The target was a bacterial ABM domain-containing protein.

Target sequence: MVKVALLVRLEAKPGKVAEVEDFLRGGLPLVQEEPDTTAWFALRLGPQSFGIFDAFDSEMGLQAHMAGKVAAALMEHAGELFSEPPQIERLEVLAAKLPADDEDEAL

Starting minibinder sequence: SEKLFKEVEKKAEKILKNGTAKEIEEGIAYLIGGATIEEFQELFKLKMKGASNEEIAKLAMEYAKKNGMPSKLAEEIIKKIEELLKKRNQ

Folding the sequences together gives this model.
């Protein structure tokens, strides 16, 4: 059951929209190596605006994600791709519905 | 015990001294896991202003020391850094 989430907002530099899309799509195989990242979404928010929304069952999973390869790649490429520093918000998850996430329905 | 955090510090120093640029960047990302979200955001700002990998690593370790790195996170960071260095030597 997810309890905490991160919302990341990313603004692409002019002329870098395609590269940001490719970067975000490339995040999927990296996050698949993170067993404690329960959900991860790469999002288009507007023509030059993007986001990442991810959710974790615990603070430990969030911390492991921050020490993971997705976060590393974001830190490495931020100056090249984005017009401003990525904006990150920590969120408390009040309710969630995910595939196979909640086995209470089976109990 | 502060034993695991001391080992994290030793691994960080080893990466900074002996690592390739790519190994240093990857190793530093693992150290950032000890930072709060606000601290992580500050590291982004510094990186985009041109802070060196050494500067980022030192601050990440200071954040981890201040916050108290959980033993499980410290063990994972040590393992990840050891795997990174082992790859290079094999």
């Amino acid at each position: 059951m997810v309890k905490v989430a991160l919302l990341v907002r990313l603004e692409a530099k002019p002329g870098k929209v395609a590269e940001v899309e490719d970067f975000l799509r490339g995040g999927l195989p990296l996050v698949q190596e993170e067993p404690d990242t329960t959900a991860w979404f790469a999002l288009r928010l507007g023509p030059q605006s993007f986001g990442i929304f991810d959710a974790f069952d615990s603070e430990m999973g969030l911390q492991a994600h921050m020490a993971g390869k997705v976060a590393a790649a974001l830190m490495e490429h931020a100056g090249e791709l984005f017009s401003e520093p990525p904006q990150i918000e920590r969120l408390e998850v009040l309710a969630a519905k995910l595939p196979a996430d909640d086995e209470d329905e089976a109990l | 015990s502060e034993k695991l955090f001391k080992e994290v510090e030793k691994k960080a120093e080893k990466i900074l001294k002996n690592g390739t640029a790519k190994e240093i960047e990857e190793g530093i990302a693992y150290l950032i896991g000890g930072a709060t979200i606000e601290e992580f955001q500050e590291l982004f700002k510094l990186k985009m202003k041109g802070a060196s990998n050494e500067e980022i690593a030192k601050l990440a370790m200071e954040y981890a020391k201040k916050n108290g790195m959980p033993s499980k996170l410290a063990e994972e960071i040590i393992k990840k850094i050891e795997e990174l260095l082992k790859k290079r030597n094999q």

All structures and changes in binding described here are computational predictions rather than experimental observations.

The first trial combined I37F, F44Q and M48K, and is best regarded as a major downgrade to predicted binding. All three sites lay on the binder's third helix. I37 had rested against target L6, M66 and I88, F44 against L74, M75, A78, P86 and I88, and M48 against A78, G79, E84 and P85. The variant could not be placed reliably, possibly because polar side chains suited this largely nonpolar surface poorly.

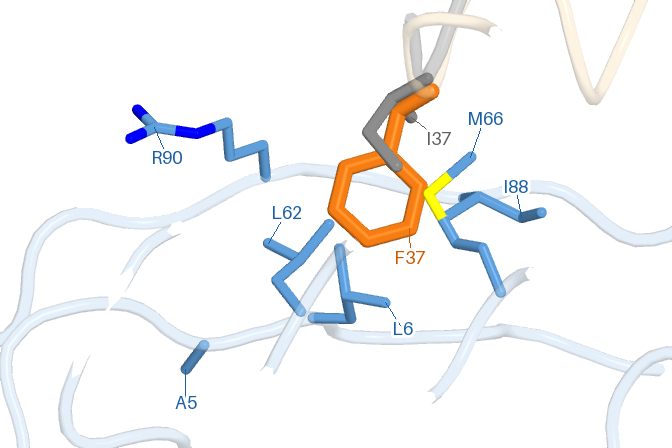
I37F is overlaid on the earlier pose near target L6, M66 and I88, with the old side chain gray, the new one orange and target residues blue. Only one of the repeated predictions is pictured each time, with dashes for its possible hydrogen bonds; the discussion ignores those that don't recur across predictions.

With G33L, I37V and M48V, predicted binding suffered. G33, on the binder's second helix, had only grazed target Q63, M66 and A67. The trial added bulk there while shortening two nonpolar contact residues on the third helix. No dependable pose emerged to show which change mattered.

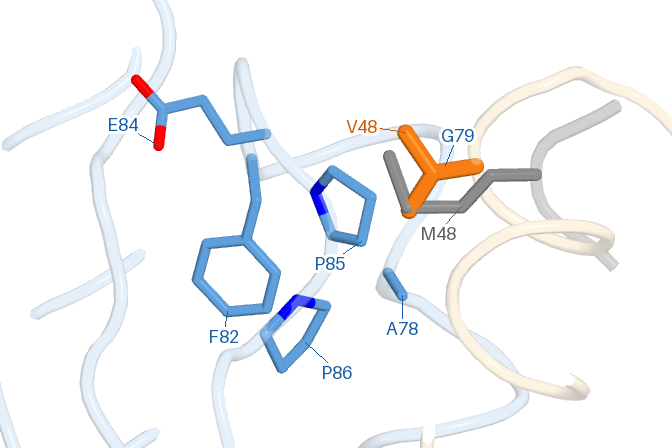
M48V is shown with target A78, G79, E84 and P85.

For this binder, A35E, Q41E and K80P hindered modelled binding and left the pose uncertain. Binder Q41 had hydrogen-bonded to the backbone of target P86 and I88, and glutamate lacks the amide hydrogens that can be donated to backbone carbonyls. Proline might also have disturbed the fifth helix, where K80 had brushed target A67. The loop residue A35 had made no persistent contact.

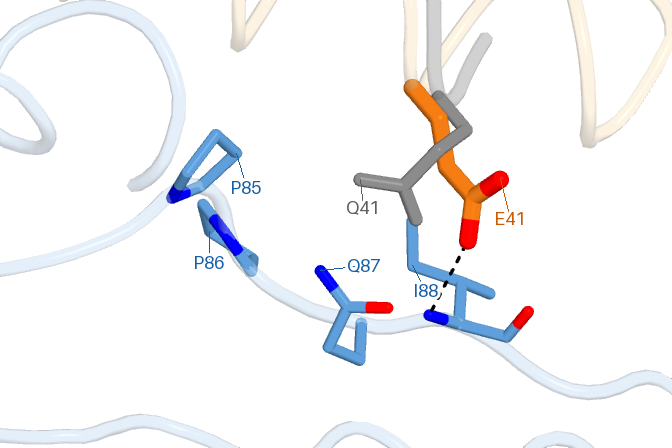
Q41E is shown beside target P85, P86, Q87 and I88.

Together, A29R, F40K and F44L amounted to a severe downgrade in predicted binding. Binder A29 had touched target A72, and F40 had lain against M66, M75 and I88. No reliable complex was obtained. Placing charges at these nonpolar contacts while removing the F44 ring was plausibly costly, and the starting design remained the current lead.

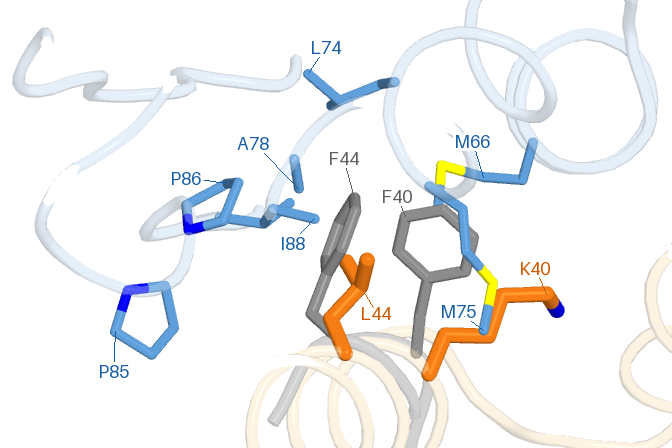
F44L and F40K are shown with target M66, L74, M75 and I88.

On introducing I32G, G33L and K47M, predicted binding improved. Binder position 32 gave up its contact with target M75, while the new L33 settled against A67, A71 and A72, whose small side chains presumably left room for leucine. M47 retained the contact with M75 without lysine's charge.

Elsewhere, binder E26 took over from E25 as the acidic neighbor of target E76, and A29 also reached E76. Binder I37 lost target L6, and F44 lost I88. G33L had fared badly with different partners, so the gain could be assigned only to the combination. All three substitutions were carried into the new current lead.

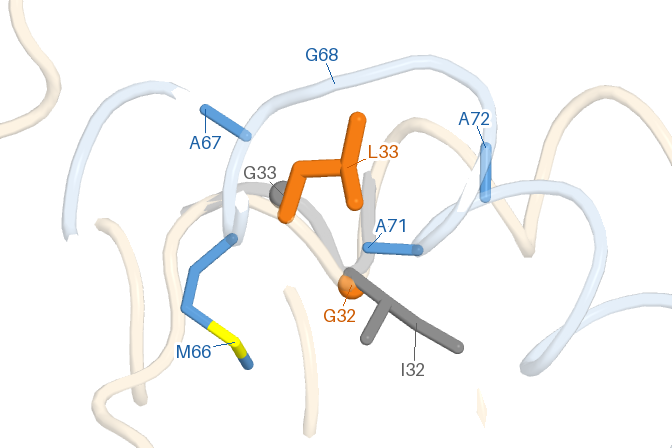
G33L and I32G are shown near target A67, A71 and A72, with the old binder overlaid on the new pose.

The single substitution F40M helped computed binding and was retained. The phenylalanine had by then been touching target M66, A71 and M75, whereas methionine kept only M66, and binder Q41 no longer lay against target I88. The contacts alone did not explain the gain, although a flexible nonpolar chain may have fitted more easily than a rigid ring.

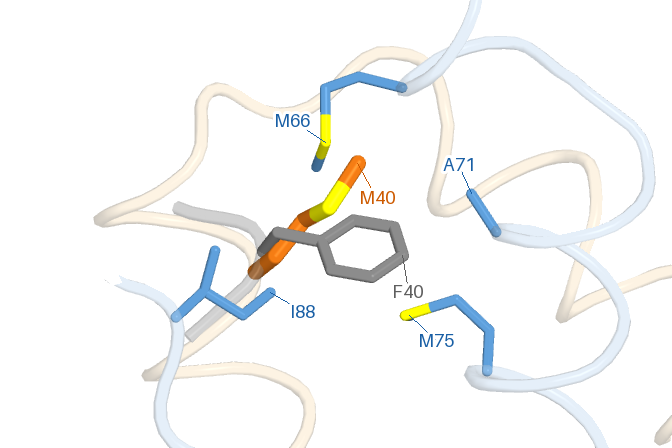
F40M is shown with target M66, A71, M75 and I88.

The combination of E26Q, A29T and G34I represented a large downgrade to predicted binding. On the binder's second helix, E26 had adjoined target E76, A29 had touched M75 and E76, and G34 had lacked a lasting contact. Glutamine should have relieved charge repulsion, but any benefit may have been outweighed by the two larger, beta-branched residues. The pose was too uncertain to tell.

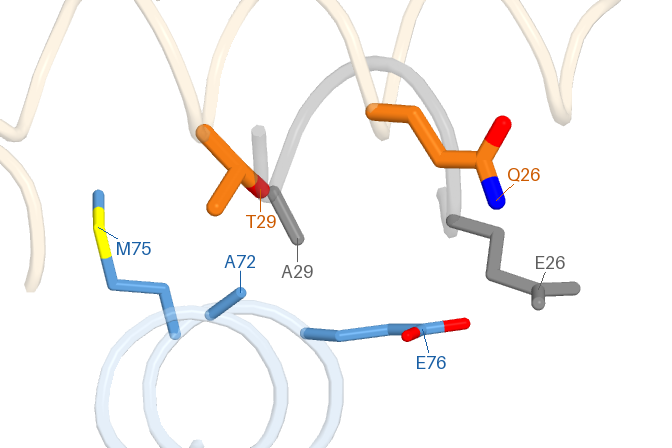
A29T and E26Q are shown near target A72, M75 and E76.

In the case of E25N, A29I and M48K, modelled binding suffered heavily, with no trustworthy pose. Binder E25 had hardly reached target E76, so the other substitutions were likelier causes. Isoleucine enlarged a small contact residue, and lysine brought a charge toward target A78, G79 and P85, albeit with the acidic E84 nearby.

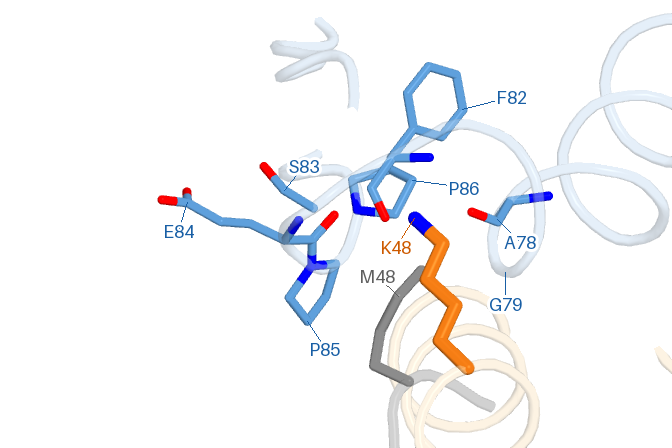
M48K is overlaid on the earlier pose near target A78, G79, E84 and P85.

On its own, A29V greatly hindered predicted binding. The valine kept alanine's contacts with target M75 and E76 and added A72, while binder Q41 gained contact with target Q87. More contact was therefore not better. A branched side chain may have crowded the target helix, or suited the binder's own helix less well than alanine.

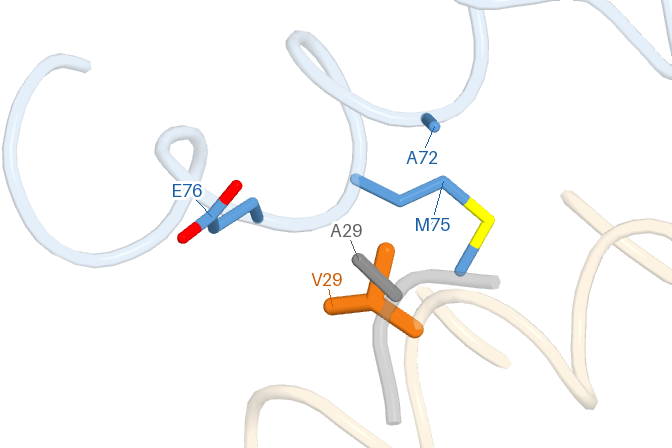
A29V is shown beside target A72, M75 and E76.

Y30I, I37V and Q41F together constituted a steep downgrade to computed binding. Binder Y30 had rested on target A72 and I37 on I88, and both became smaller. Phenylalanine at position 41 could not reproduce glutamine's hydrogen bonds to the target backbone. Any of these changes might have contributed, since no credible pose remained.

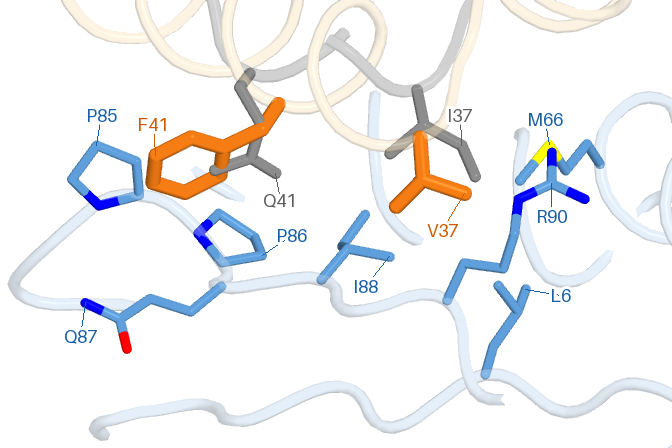
I37V and Q41F are shown with target M66, P86, Q87 and I88.

With L33Y, I37D and F44Y, predicted binding suffered badly and the binder's placement became uncertain. Tyrosine may have been too large for the site that L33 occupied against target A67, A71 and A72. Aspartate put a charge where I37 had met target I88, and Y44 added a hydroxyl to a ring with nonpolar surroundings.

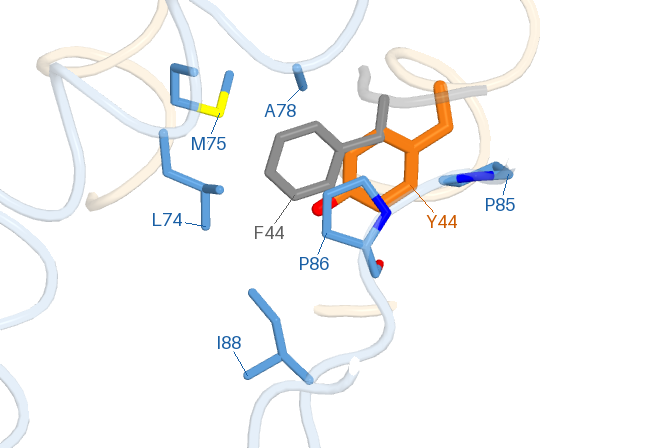
F44Y is overlaid on the earlier pose near target L74, M75, A78 and P86.

Substituting Y30F, M40H and F44A strongly hindered modelled binding. Y30F preserved the ring that had faced target A72, but histidine was a more polar partner for target M66. Alanine could hardly span target L74, M75, A78, P85 and P86 as F44 had. This lost packing was a likely cause, though neither a reliable pose nor a separate test supported it.

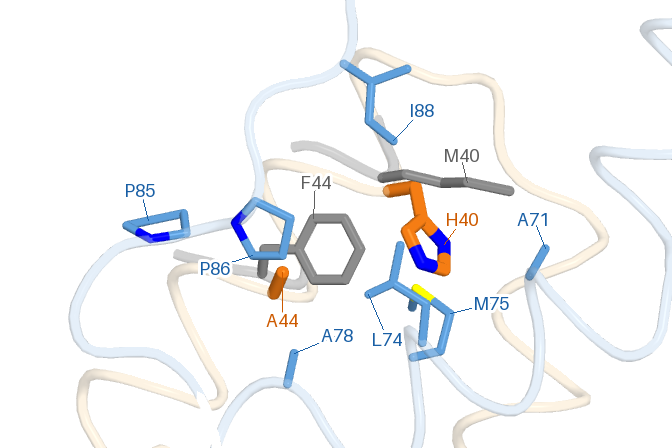
F44A and M40H are overlaid on the earlier pose near target L74, M75, P86 and I88.

The trial of E26R, A29L and Y30F proved a major downgrade to predicted binding, with no convincing pose. Arginine at binder position 26 might have attracted target E76, which glutamate would repel. However, it came with another enlargement at position 29, where even valine had been unfavorable, so the value of the charge reversal stayed unresolved.

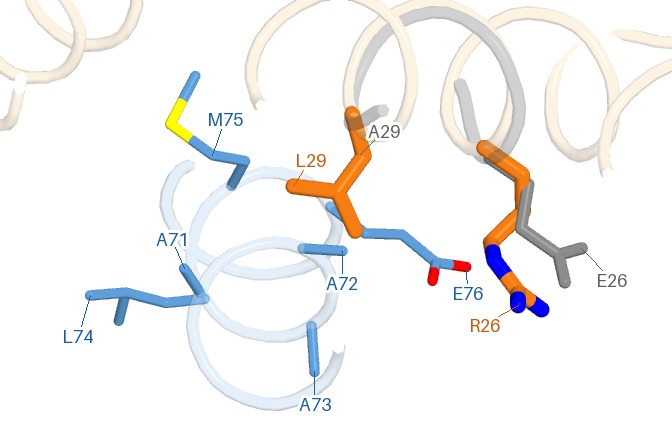
A29L and E26R are overlaid on the earlier pose near target A72, M75 and E76.

In the case of A21S, predicted binding was essentially unaffected. Neither alanine nor serine at this site on the binder's second helix made sustained contact with the target, so the added hydroxyl apparently had little to act on. The substitution was not kept.

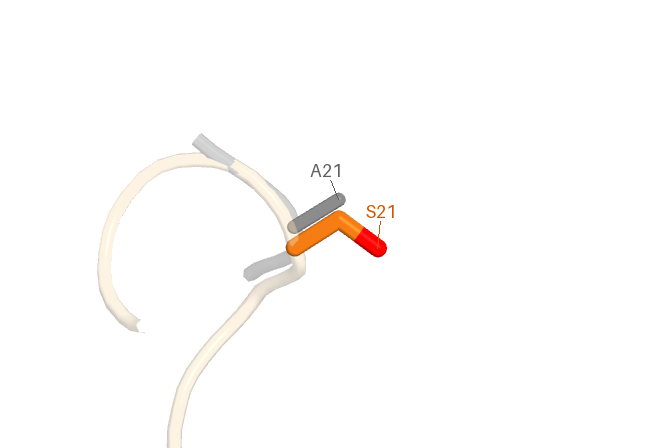
A21S is shown with no target residue close enough to be drawn.

For this binder, Q41K, F44A and M47L severely hindered computed binding. Lysine replaced the amide that had bonded to the backbone of target P86 and I88, alanine again removed the broad aromatic contact, and leucine introduced a branch where M47 had met target M75. The variant had no reliable pose, and the three effects could not be separated.

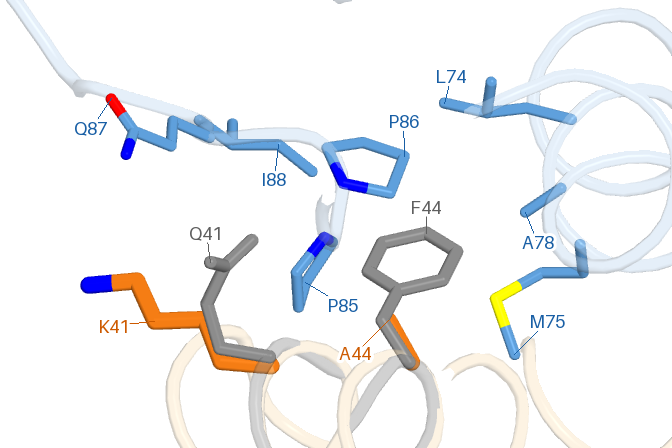
F44A and Q41K are overlaid on the earlier pose near target M75, P86, Q87 and I88.

Tested alone, A29T was a large downgrade to predicted binding. Like valine, threonine added target A72 to the existing contacts with M75 and E76. Binder M40 also regained target M75, and Q41 regained packing against I88. Since polar and nonpolar replacements of similar shape both fared poorly, size or branching seemed more important than polarity.

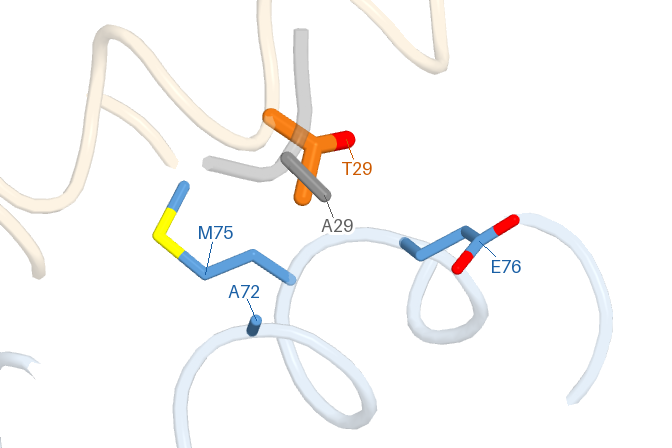
A29T is shown beside target A72, M75 and E76.

With E9V, A12I and M48V, modelled binding improved, and all three were adopted into the current lead. Positions 9 and 12, on the binder's first helix, had no lasting target contact before or after. The shorter V48 relinquished target A78 and G79 but kept E84 and P85, while binder F44 recovered I88. Valine may have let the ring seat better, or the first-helix changes may have steadied the fold. No trial distinguished these explanations.

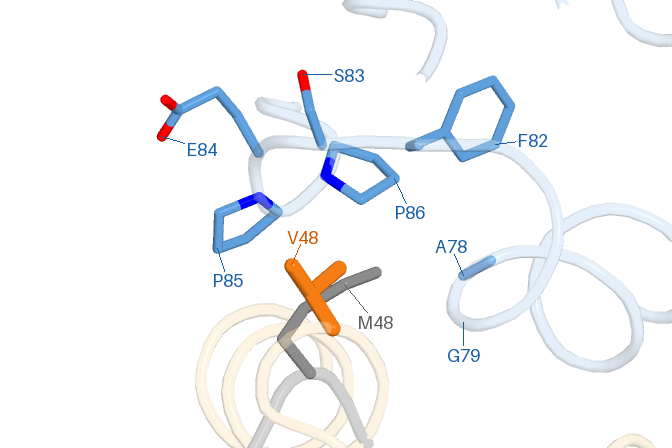
M48V is shown with target A78, G79, E84 and P85.

The substitutions E26D, Q41M and F44H greatly hindered predicted binding and left no dependable pose. Aspartate preserved the negative charge that had faced target E76. Methionine lacked the amide that had bonded to the target backbone, and histidine offered a smaller, more polar ring to the nonpolar patch beneath binder F44. These last two changes were the more plausible causes.

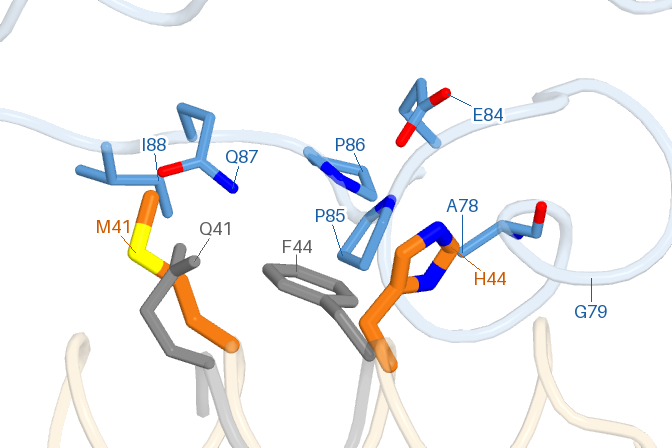
F44H and Q41M are overlaid on the earlier pose near target A78, P85, P86 and I88.

The best design overall carried E9V, A12I, I32G, G33L, F40M, K47M and M48V. It was predicted to bind far better than the starting design, through a confidently modelled interface.

Final sequence: SEKLFKEVVKKIEKILKNGTAKEIEEGIAYLGLGATIEEMQELFKLMVKGASNEEIAKLAMEYAKKNGMPSKLAEEIIKKIEELLKKRNQ

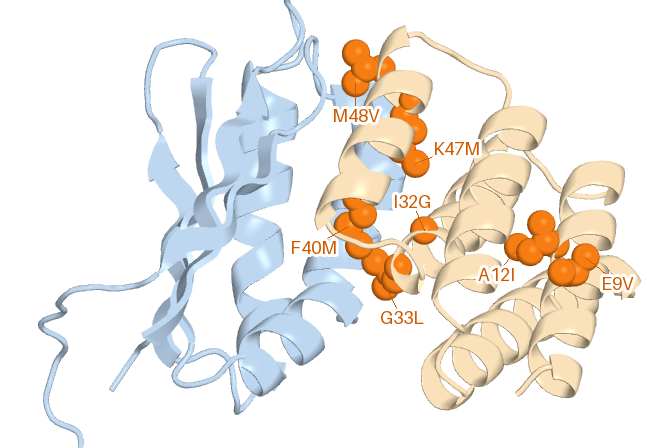
The whole final complex is shown with the target pale blue, the binder pale orange and side chains that differ from the start as orange spheres.

The predictions favored a mostly nonpolar binder surface covering the target helix around M75 and the segment from E84 to I88. On the binder's third helix, they favored phenylalanine at 44 for broad packing, glutamine at 41 for backbone hydrogen bonds and isoleucine at 37 against target I88. Every variant altering these residues fared worse, although always with other substitutions present. Methionine was preferred to phenylalanine at 40, beside target M66 and M75. Binder L43 and M47 also covered target M75, while K45 and V48 met P85.

On the second helix, the predictions favored alanine at 29, with Y30 against target A72 and leucine at 33, accompanied by glycine at 32, against target A67, A71 and A72. The like-charge pairing of binder E26 with target E76 persisted without a demonstrated remedy. The clearest thing to avoid was a larger or branched residue at 29. Less directly, the predictions argued against charged or polar replacements at 37, 40 and 44, and against losing the amide at 41.